The target is a PTS EIIB type-2 domain-containing protein, from a family that relays phosphate during bacterial sugar uptake. The site is a patch of loops with neighbouring helices and strands, and we approach it with a helical minibinder of 93 residues.

Target sequence: MAGEKRILVACGTGVCTSTMAINKLKDALDKRGKLKLVKINQCKIAELASMAGENDLVVATTQVSAKINIPVVLGTAFLTGVGVDQVVEEIIGLLKI

Starting binder: SLKKLLNIVKDAIENREVKDADRIARRIQREAGDDVPLEIVAIIIAILESLSEGSAKLARRLIKDVKKSKFAREFEEAGDAYREFVNAVNRPN

Modelled complex:
């Protein structure tokens, strides 16, 4: 049975912007009927390499310099409110949901 | 105040301290208090994080997006503090 897709939301510091981005991402996915198709996890950028293998896609609130084997999407739109639809459609497309 | 948060990041840029982003972000959160919306605090921290990761381009993109956002008025009302902050982000080093 195909499982839910896993999104890893990453922020750059110990003071985390990921919680705000997660809430905005959840709301945007829910409006499109997609929220039940995903599980959302969070980490710091420093943890990204060790946690990426458990996930299908990364949404990062800052620049990701590490090389990882899954897609990385920049999620700063969830902080500014600018370009949210474009980012959400990119996420949906990459996850094929 | 927003002016104070902008000055914290500007000072970090000028002193070449943006790599210490965890410490600076914690200071930003403490100094924000109740009078700066959490969304604005998050945007300022994201700009700091971009600079810490070596991406001046992302920091400048965030500033451009702020001008299109519903928060544009609050940043403009910070006056010289905002202008000096933007200049610091845009200055080649």

The structures are models, and every effect on binding comes from a calculation rather than an experiment. Each mutant carries two binder mutations, made on the best design so far and compared with it.

## Mutant 1: E49A and E53R

We begin in the binder's helix 3. E49 packs against the target's G12 and T13 and hydrogen-bonds to their backbone and the T13 side chain. E53 only grazes the region around the target's T62 and Q63.

The predicted effect is strongly negative. The mutant has no reliable pose, so we cannot read its contacts. Losing the glutamate's hydrogen bonds is a plausible cause, though the charge reversal at 53 may contribute.

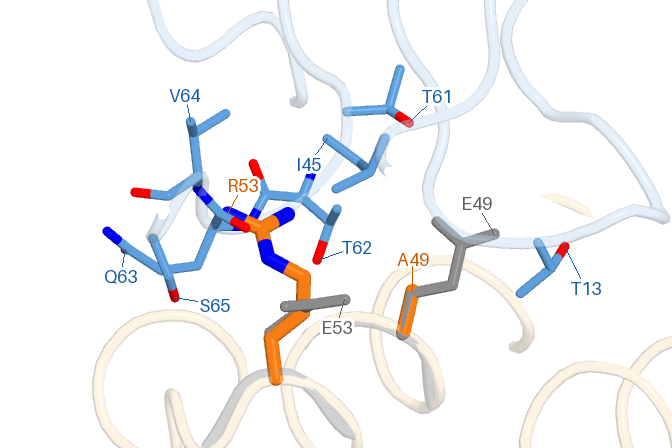
E49A and E53R, laid onto the earlier design's pose near target T13, T62 and Q63, with old side chains gray, new ones orange and target residues blue. Here and below, any dashes link polar atoms that lie close in one sampled model; the text goes by what most predictions agree on, which may be fewer bonds.

## Mutant 2: D65A and S69N

The binder's D65, in helix 4, rests on the target's T80 and V82, which S69 brushes from the following loop.

Here the predicted effect is large and negative. A65 keeps only T80, while N69 hydrogen-bonds to the T80 backbone. Farther away, binder I43 loses target L79, and E49 loses part of its hold on G12 and T13. Changing this edge may shift the whole binder.

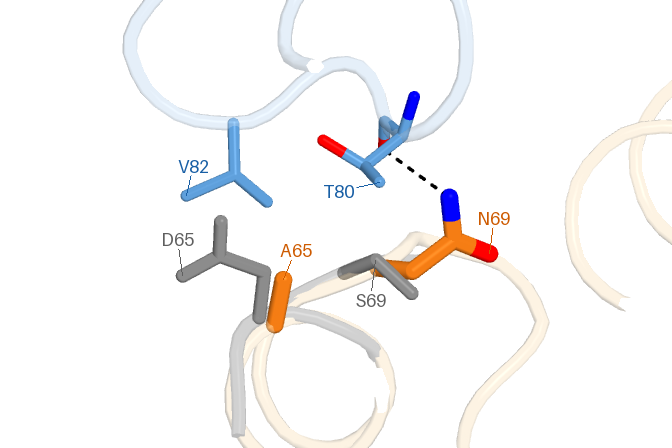
D65A and S69N beside target T80 and V82.

## Mutant 3: I43L and E49N

I43, in the binder's helix 3, packs on the target's L79 and T80. E49 hydrogen-bonds to the target's G12–T13 loop.

The pair has a negative predicted effect. L43 keeps the same partners, but N49 retains only the hydrogen bond to the T13 backbone. Binder D22 trades packing on T13 for a hydrogen bond. Shorter and uncharged, asparagine probably cannot satisfy the loop as glutamate does.

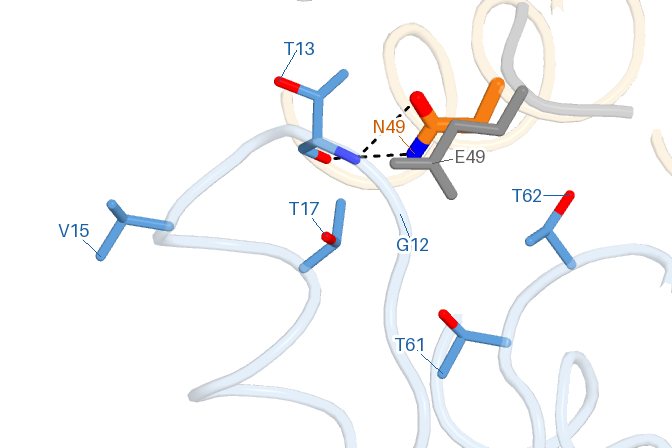
E49N among target G12, T13 and T17.

## Mutant 4: A25K and L58V

The binder's A25, in helix 2, scarcely reaches target T13. L58, in helix 4, lies against the target's T62, Q63 and L74.

The predicted effect comes out negative. K25 hydrogen-bonds to the T13 backbone and packs on target G14, and further hydrogen bonds appear elsewhere, but V58 loses T62. Valine may be too short for this spot, or lysine may crowd the loop.

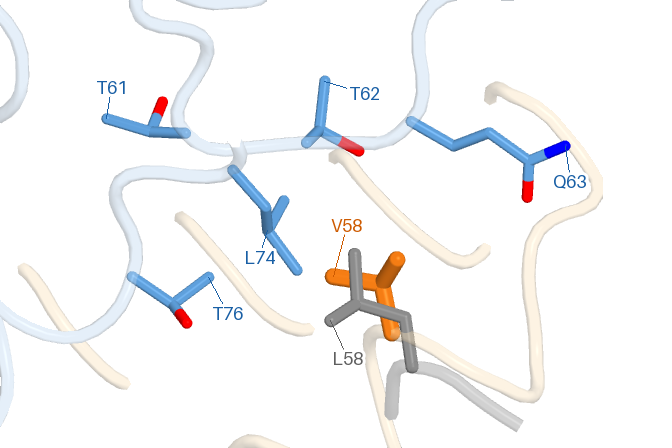
L58V facing target T62, Q63 and L74.

## Mutant 5: R61L and F71R

Both binder residues are peripheral: R61, in helix 4, skims target L74, and F71, in helix 5, skims L79 and T80.

The predicted effect is neutral, and we keep the starting design. Neither new side chain makes a lasting contact, and binder I43 loses L79. The original glancing contacts probably contribute little.

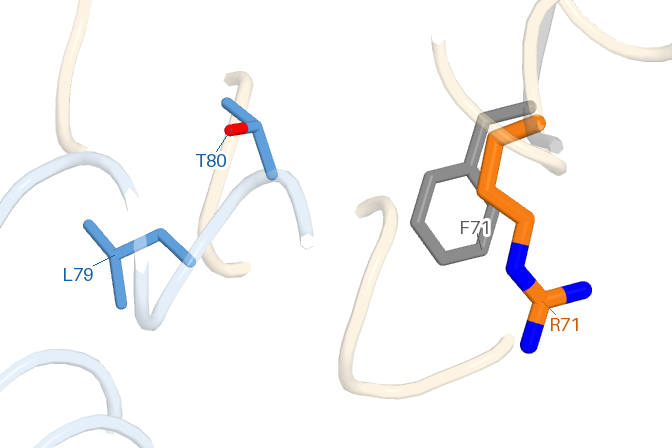
F71R near target L79 and T80.

## Mutant 6: L38A and K68E

L38, in the binder's helix 3, just reaches target M20. K68, in helix 4, packs on target V82.

These mutations are neutral in their predicted effect. A38 still brushes M20, and E68 only brushes V82. Even a charge reversal is tolerated, which suggests that little depends on the charge at 68.

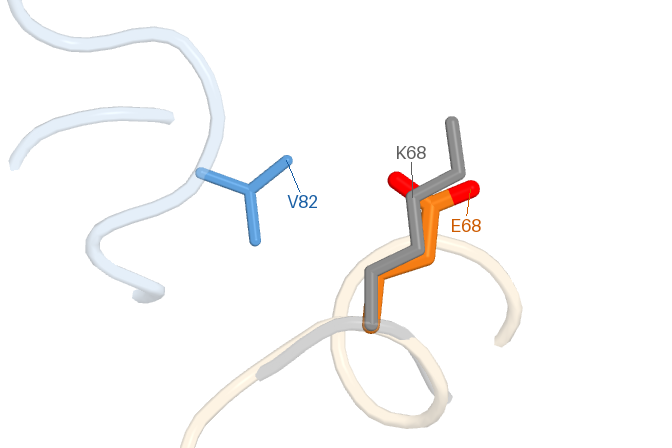
K68E next to target V82.

## Mutant 7: Q29P and E49G

The binder's Q29, in helix 2, has no persistent target contact, while E49 has its hydrogen bonds to target G12 and T13.

We get a strongly negative predicted effect. P29 makes no steady contact either, and G49 merely skims target T13 and T62. Glycine has no side chain to bond with the loop, and both new residues tend to destabilize helices, so either could be responsible.

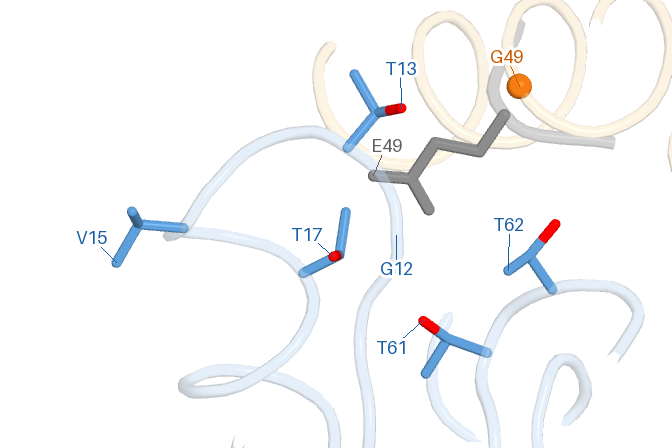
E49G near target G12, T13 and T62.

## Mutant 8: A21Q and K68R

A21, in the binder's helix 2, sits at the fringe of target T13, and K68 leans on target V82.

The predicted effect is negligible, so neither mutation is kept. Q21 now packs on T13 while binder D22 stops doing so, which looks like an even exchange. R68 rests on V82 as the lysine did.

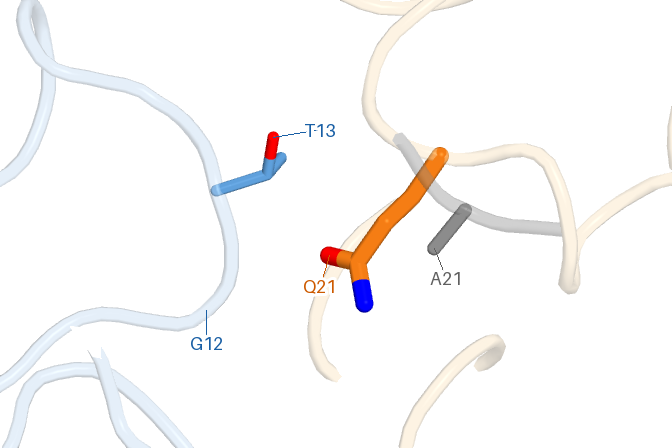
A21Q beside target G12 and T13.

## Mutant 9: E49L and L62I

The binder's E49 both packs on and hydrogen-bonds to target G12 and T13. Its L62, in helix 4, packs on target T76.

The predicted effect is negative, by a wide margin. I62 keeps T76, and binder L38 gains packing on target C16 and M20. L49 still covers G12 and T13, but its side chain cannot hydrogen-bond. Bulk alone seems insufficient against this polar loop.

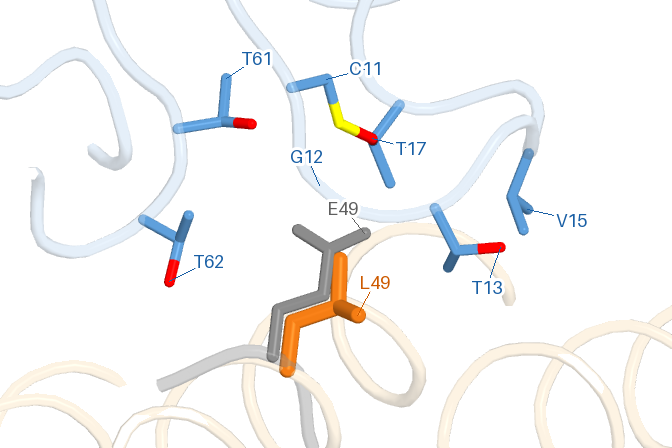
L49, from the E49L mutation, against target G12 and T13.

## Mutant 10: K3R and K57R

Neither K3, in the binder's helix 1, nor K57, in helix 4, touches the target consistently.

There is essentially no predicted effect. The arginines make no steady contact either, and they preserve the charge, so the target presumably meets the same surface.

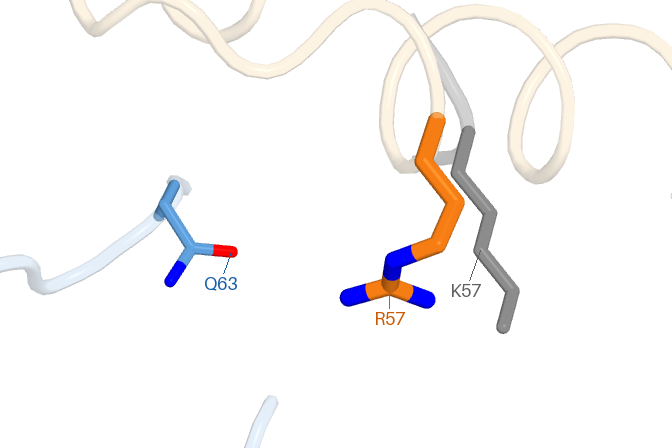
K57R with target Q63.

## Mutant 11: D22E and K68R

The binder's D22, in helix 2, packs on target T13, and K68 on target V82.

The predicted effect is positive, and this becomes the best design so far. E22 keeps T13 and adds a salt bridge to target K44, while R68 stays on V82. Binder E49 gains a hydrogen bond to target T17, and E53 packs on target T62. Since K68R was part of neutral mutant 8, the likelier cause is glutamate's extra carbon bringing its charge within reach of K44.

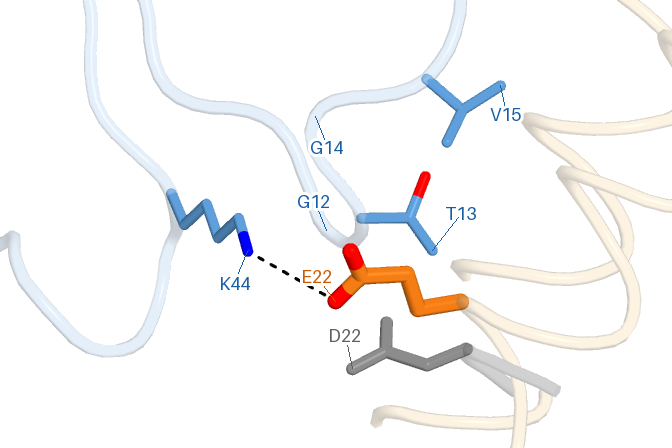
D22E with target T13 and K44.

## Mutant 12: L38F and S69P

In the design now carrying E22 and R68, L38 lightly touches target C16 and M20, and S69 lightly touches target T80 and V82.

This pair's predicted effect is strongly negative. F38 packs on target C16, T19 and M20, while P69 has no stable contact. Despite added packing elsewhere, E22 comes off target T13 and E49 loses its bond to the G12 backbone. The ring may displace the binder, or proline may distort its loop.

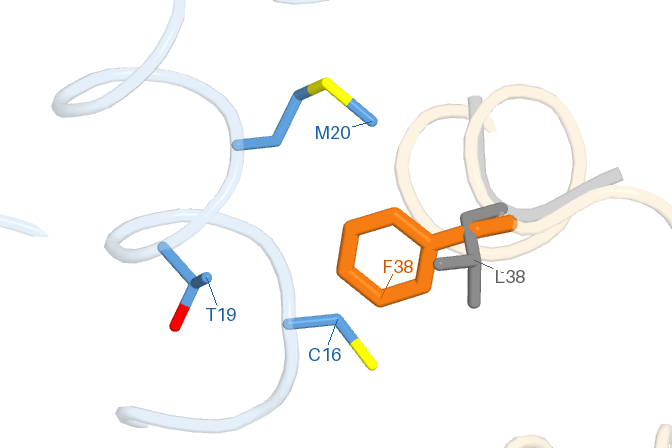
L38F against target C16, T19 and M20.

## Mutant 13: Q29K and L62I

In the best design so far, Q29 packs on target V15, and L62 on target T76.

Together they have a positive predicted effect, and we carry both forward. K29 only grazes V15 and I62 stays on T76, so the contacts do not explain the gain, and neither mutation can take the credit. The result does suggest that E49L, rather than L62I, was the problem in mutant 9.

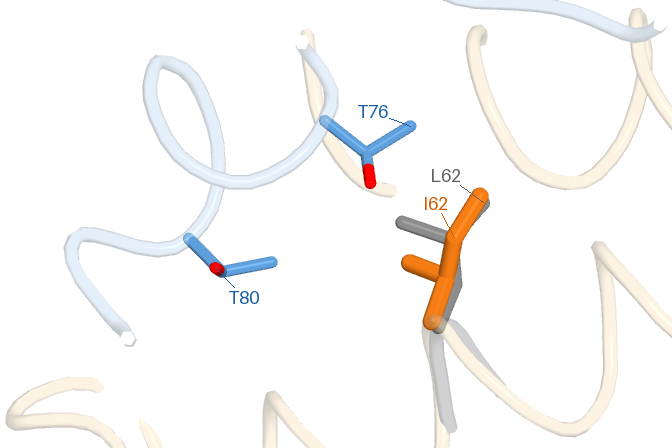
L62I near target T76 and T80.

## Mutant 14: L38M and V41T

Both positions are in the binder's helix 3, where L38 now packs on target M20 and V41 skims target C16.

The predicted effect is about nil, and we keep neither mutation. M38 reaches C16 as well as M20, and T41 remains marginal. With alanine also tolerated at 38, packing there seems to matter little.

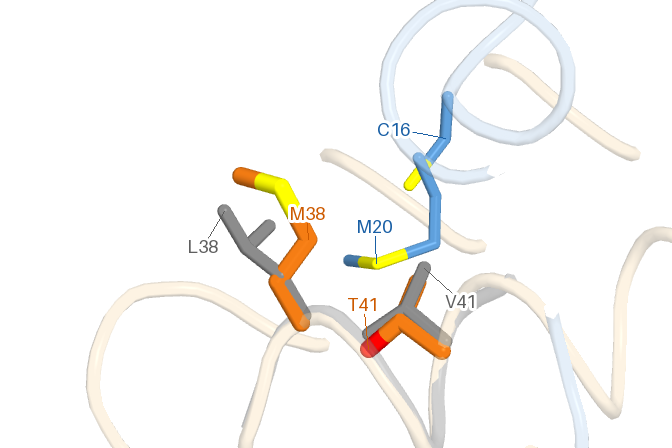
L38M and V41T beside target C16 and M20.

## Mutant 15: L58D and S69V

The binder's L58 covers target T62, Q63 and L74, and S69 sits at the edge of target T80 and V82.

A large negative predicted effect follows. D58 hydrogen-bonds to T62 and the Q63 backbone but loses L74, and V69 packs on T80. Binder E22, E39 and I43 lose packing on target T13, M20 and L79, respectively. The new bonds may not repay burying a charge where leucine sat. However, every mutant that replaces S69 has fared badly, so that position is also suspect.

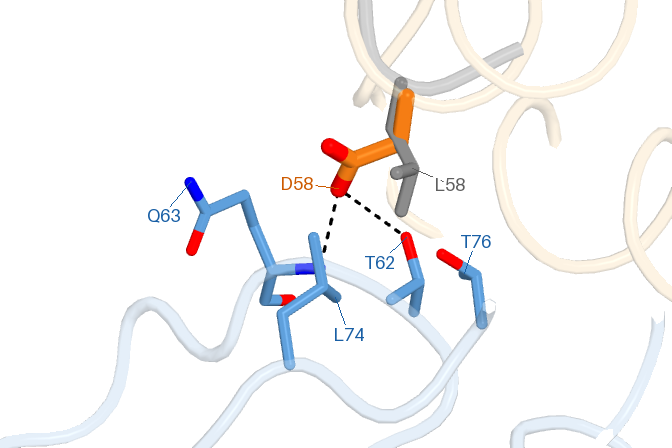
L58D among target T62, Q63 and L74.

## Mutant 16: E22M and D65K

The binder's E22 packs on target T13 and pairs with K44, while D65 rests on target T80 and V82.

The predicted effect is negative. M22 touches both T13 and K44 but cannot form a salt bridge. K65 keeps the aspartate's partners, and binder R61 loses its packing on target L74. The missing charge pair is a likely cause, although the reversal at 65 could add to it.

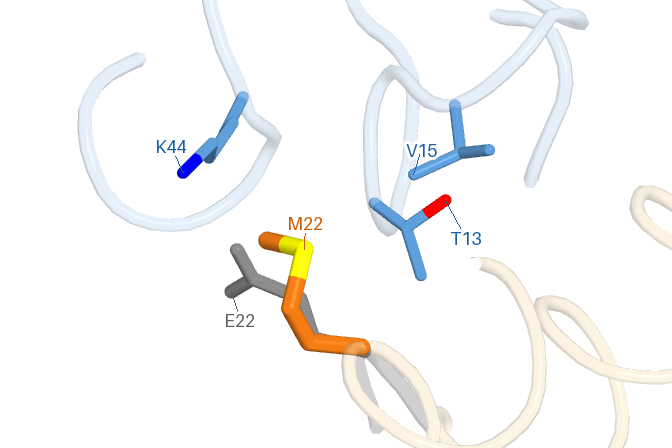
E22M with target T13, V15 and K44.

## Mutant 17: E22A and I62H

E22 links the binder to target T13 and K44, and I62 packs on target T76.

For this pair the predicted effect is strongly negative. A22 loses the salt bridge and hardly reaches T13. H62 still meets T76, but binder R61 again loses L74. Alanine offers neither charge nor reach, and a polar ring may suit position 62 less well than an aliphatic side chain.

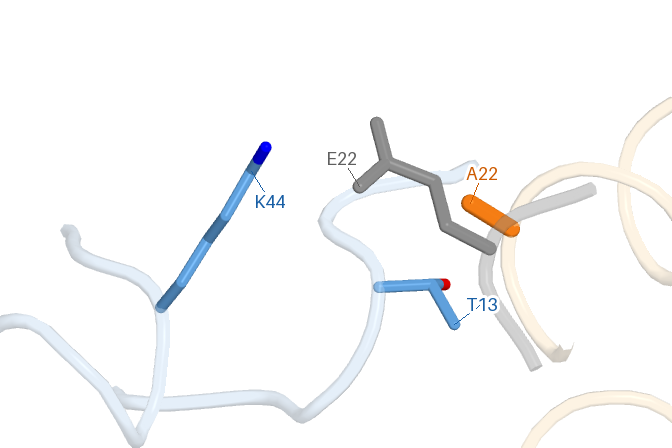
E22A near target T13 and K44.

## What this target wants

The best design overall is mutant 13, which carries D22E, Q29K, L62I and K68R. It is predicted to bind better than the start, with a confidently modelled interface.

Final binder: SLKKLLNIVKDAIENREVKDAERIARRIKREAGDDVPLEIVAIIIAILESLSEGSAKLARRIIKDVKRSKFAREFEEAGDAYREFVNAVNRPN

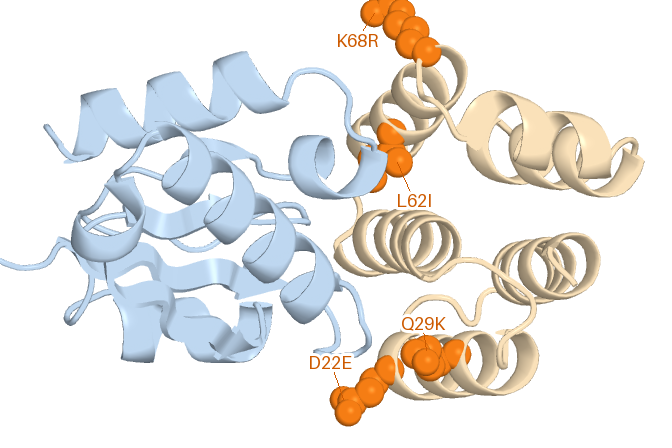
The final complex, with the target pale blue, the binder pale orange and the side chains that differ from the start as orange spheres.

The predictions favor two glutamates on the binder. E49 hydrogen-bonds to the target's G12, T13 and T17, and every mutant replacing it, whether with a small, polar or hydrophobic residue, fares worse. E22 supplies both the length and the charge to pair with target K44.

Around these, the models favor aliphatic packing: leucine at binder position 58 against target T62, Q63 and L74, isoleucine at 62 against T76, and I43 against L79 and T80. Binder positions 38, 39 and 42 cover target M20, while D65 and R68 meet the edge around V82. Positions 38 and 68 tolerate some variety.

The predictions argue against removing either glutamate, shortening or charging L58, or replacing D65 or S69, although paired mutations leave the individual blame uncertain. They also give little reason to chase contacts for their own sake: several mutants add hydrogen bonds or packing and still lose predicted affinity, often while loosening the binder's hold on the target's G12–T13 loop.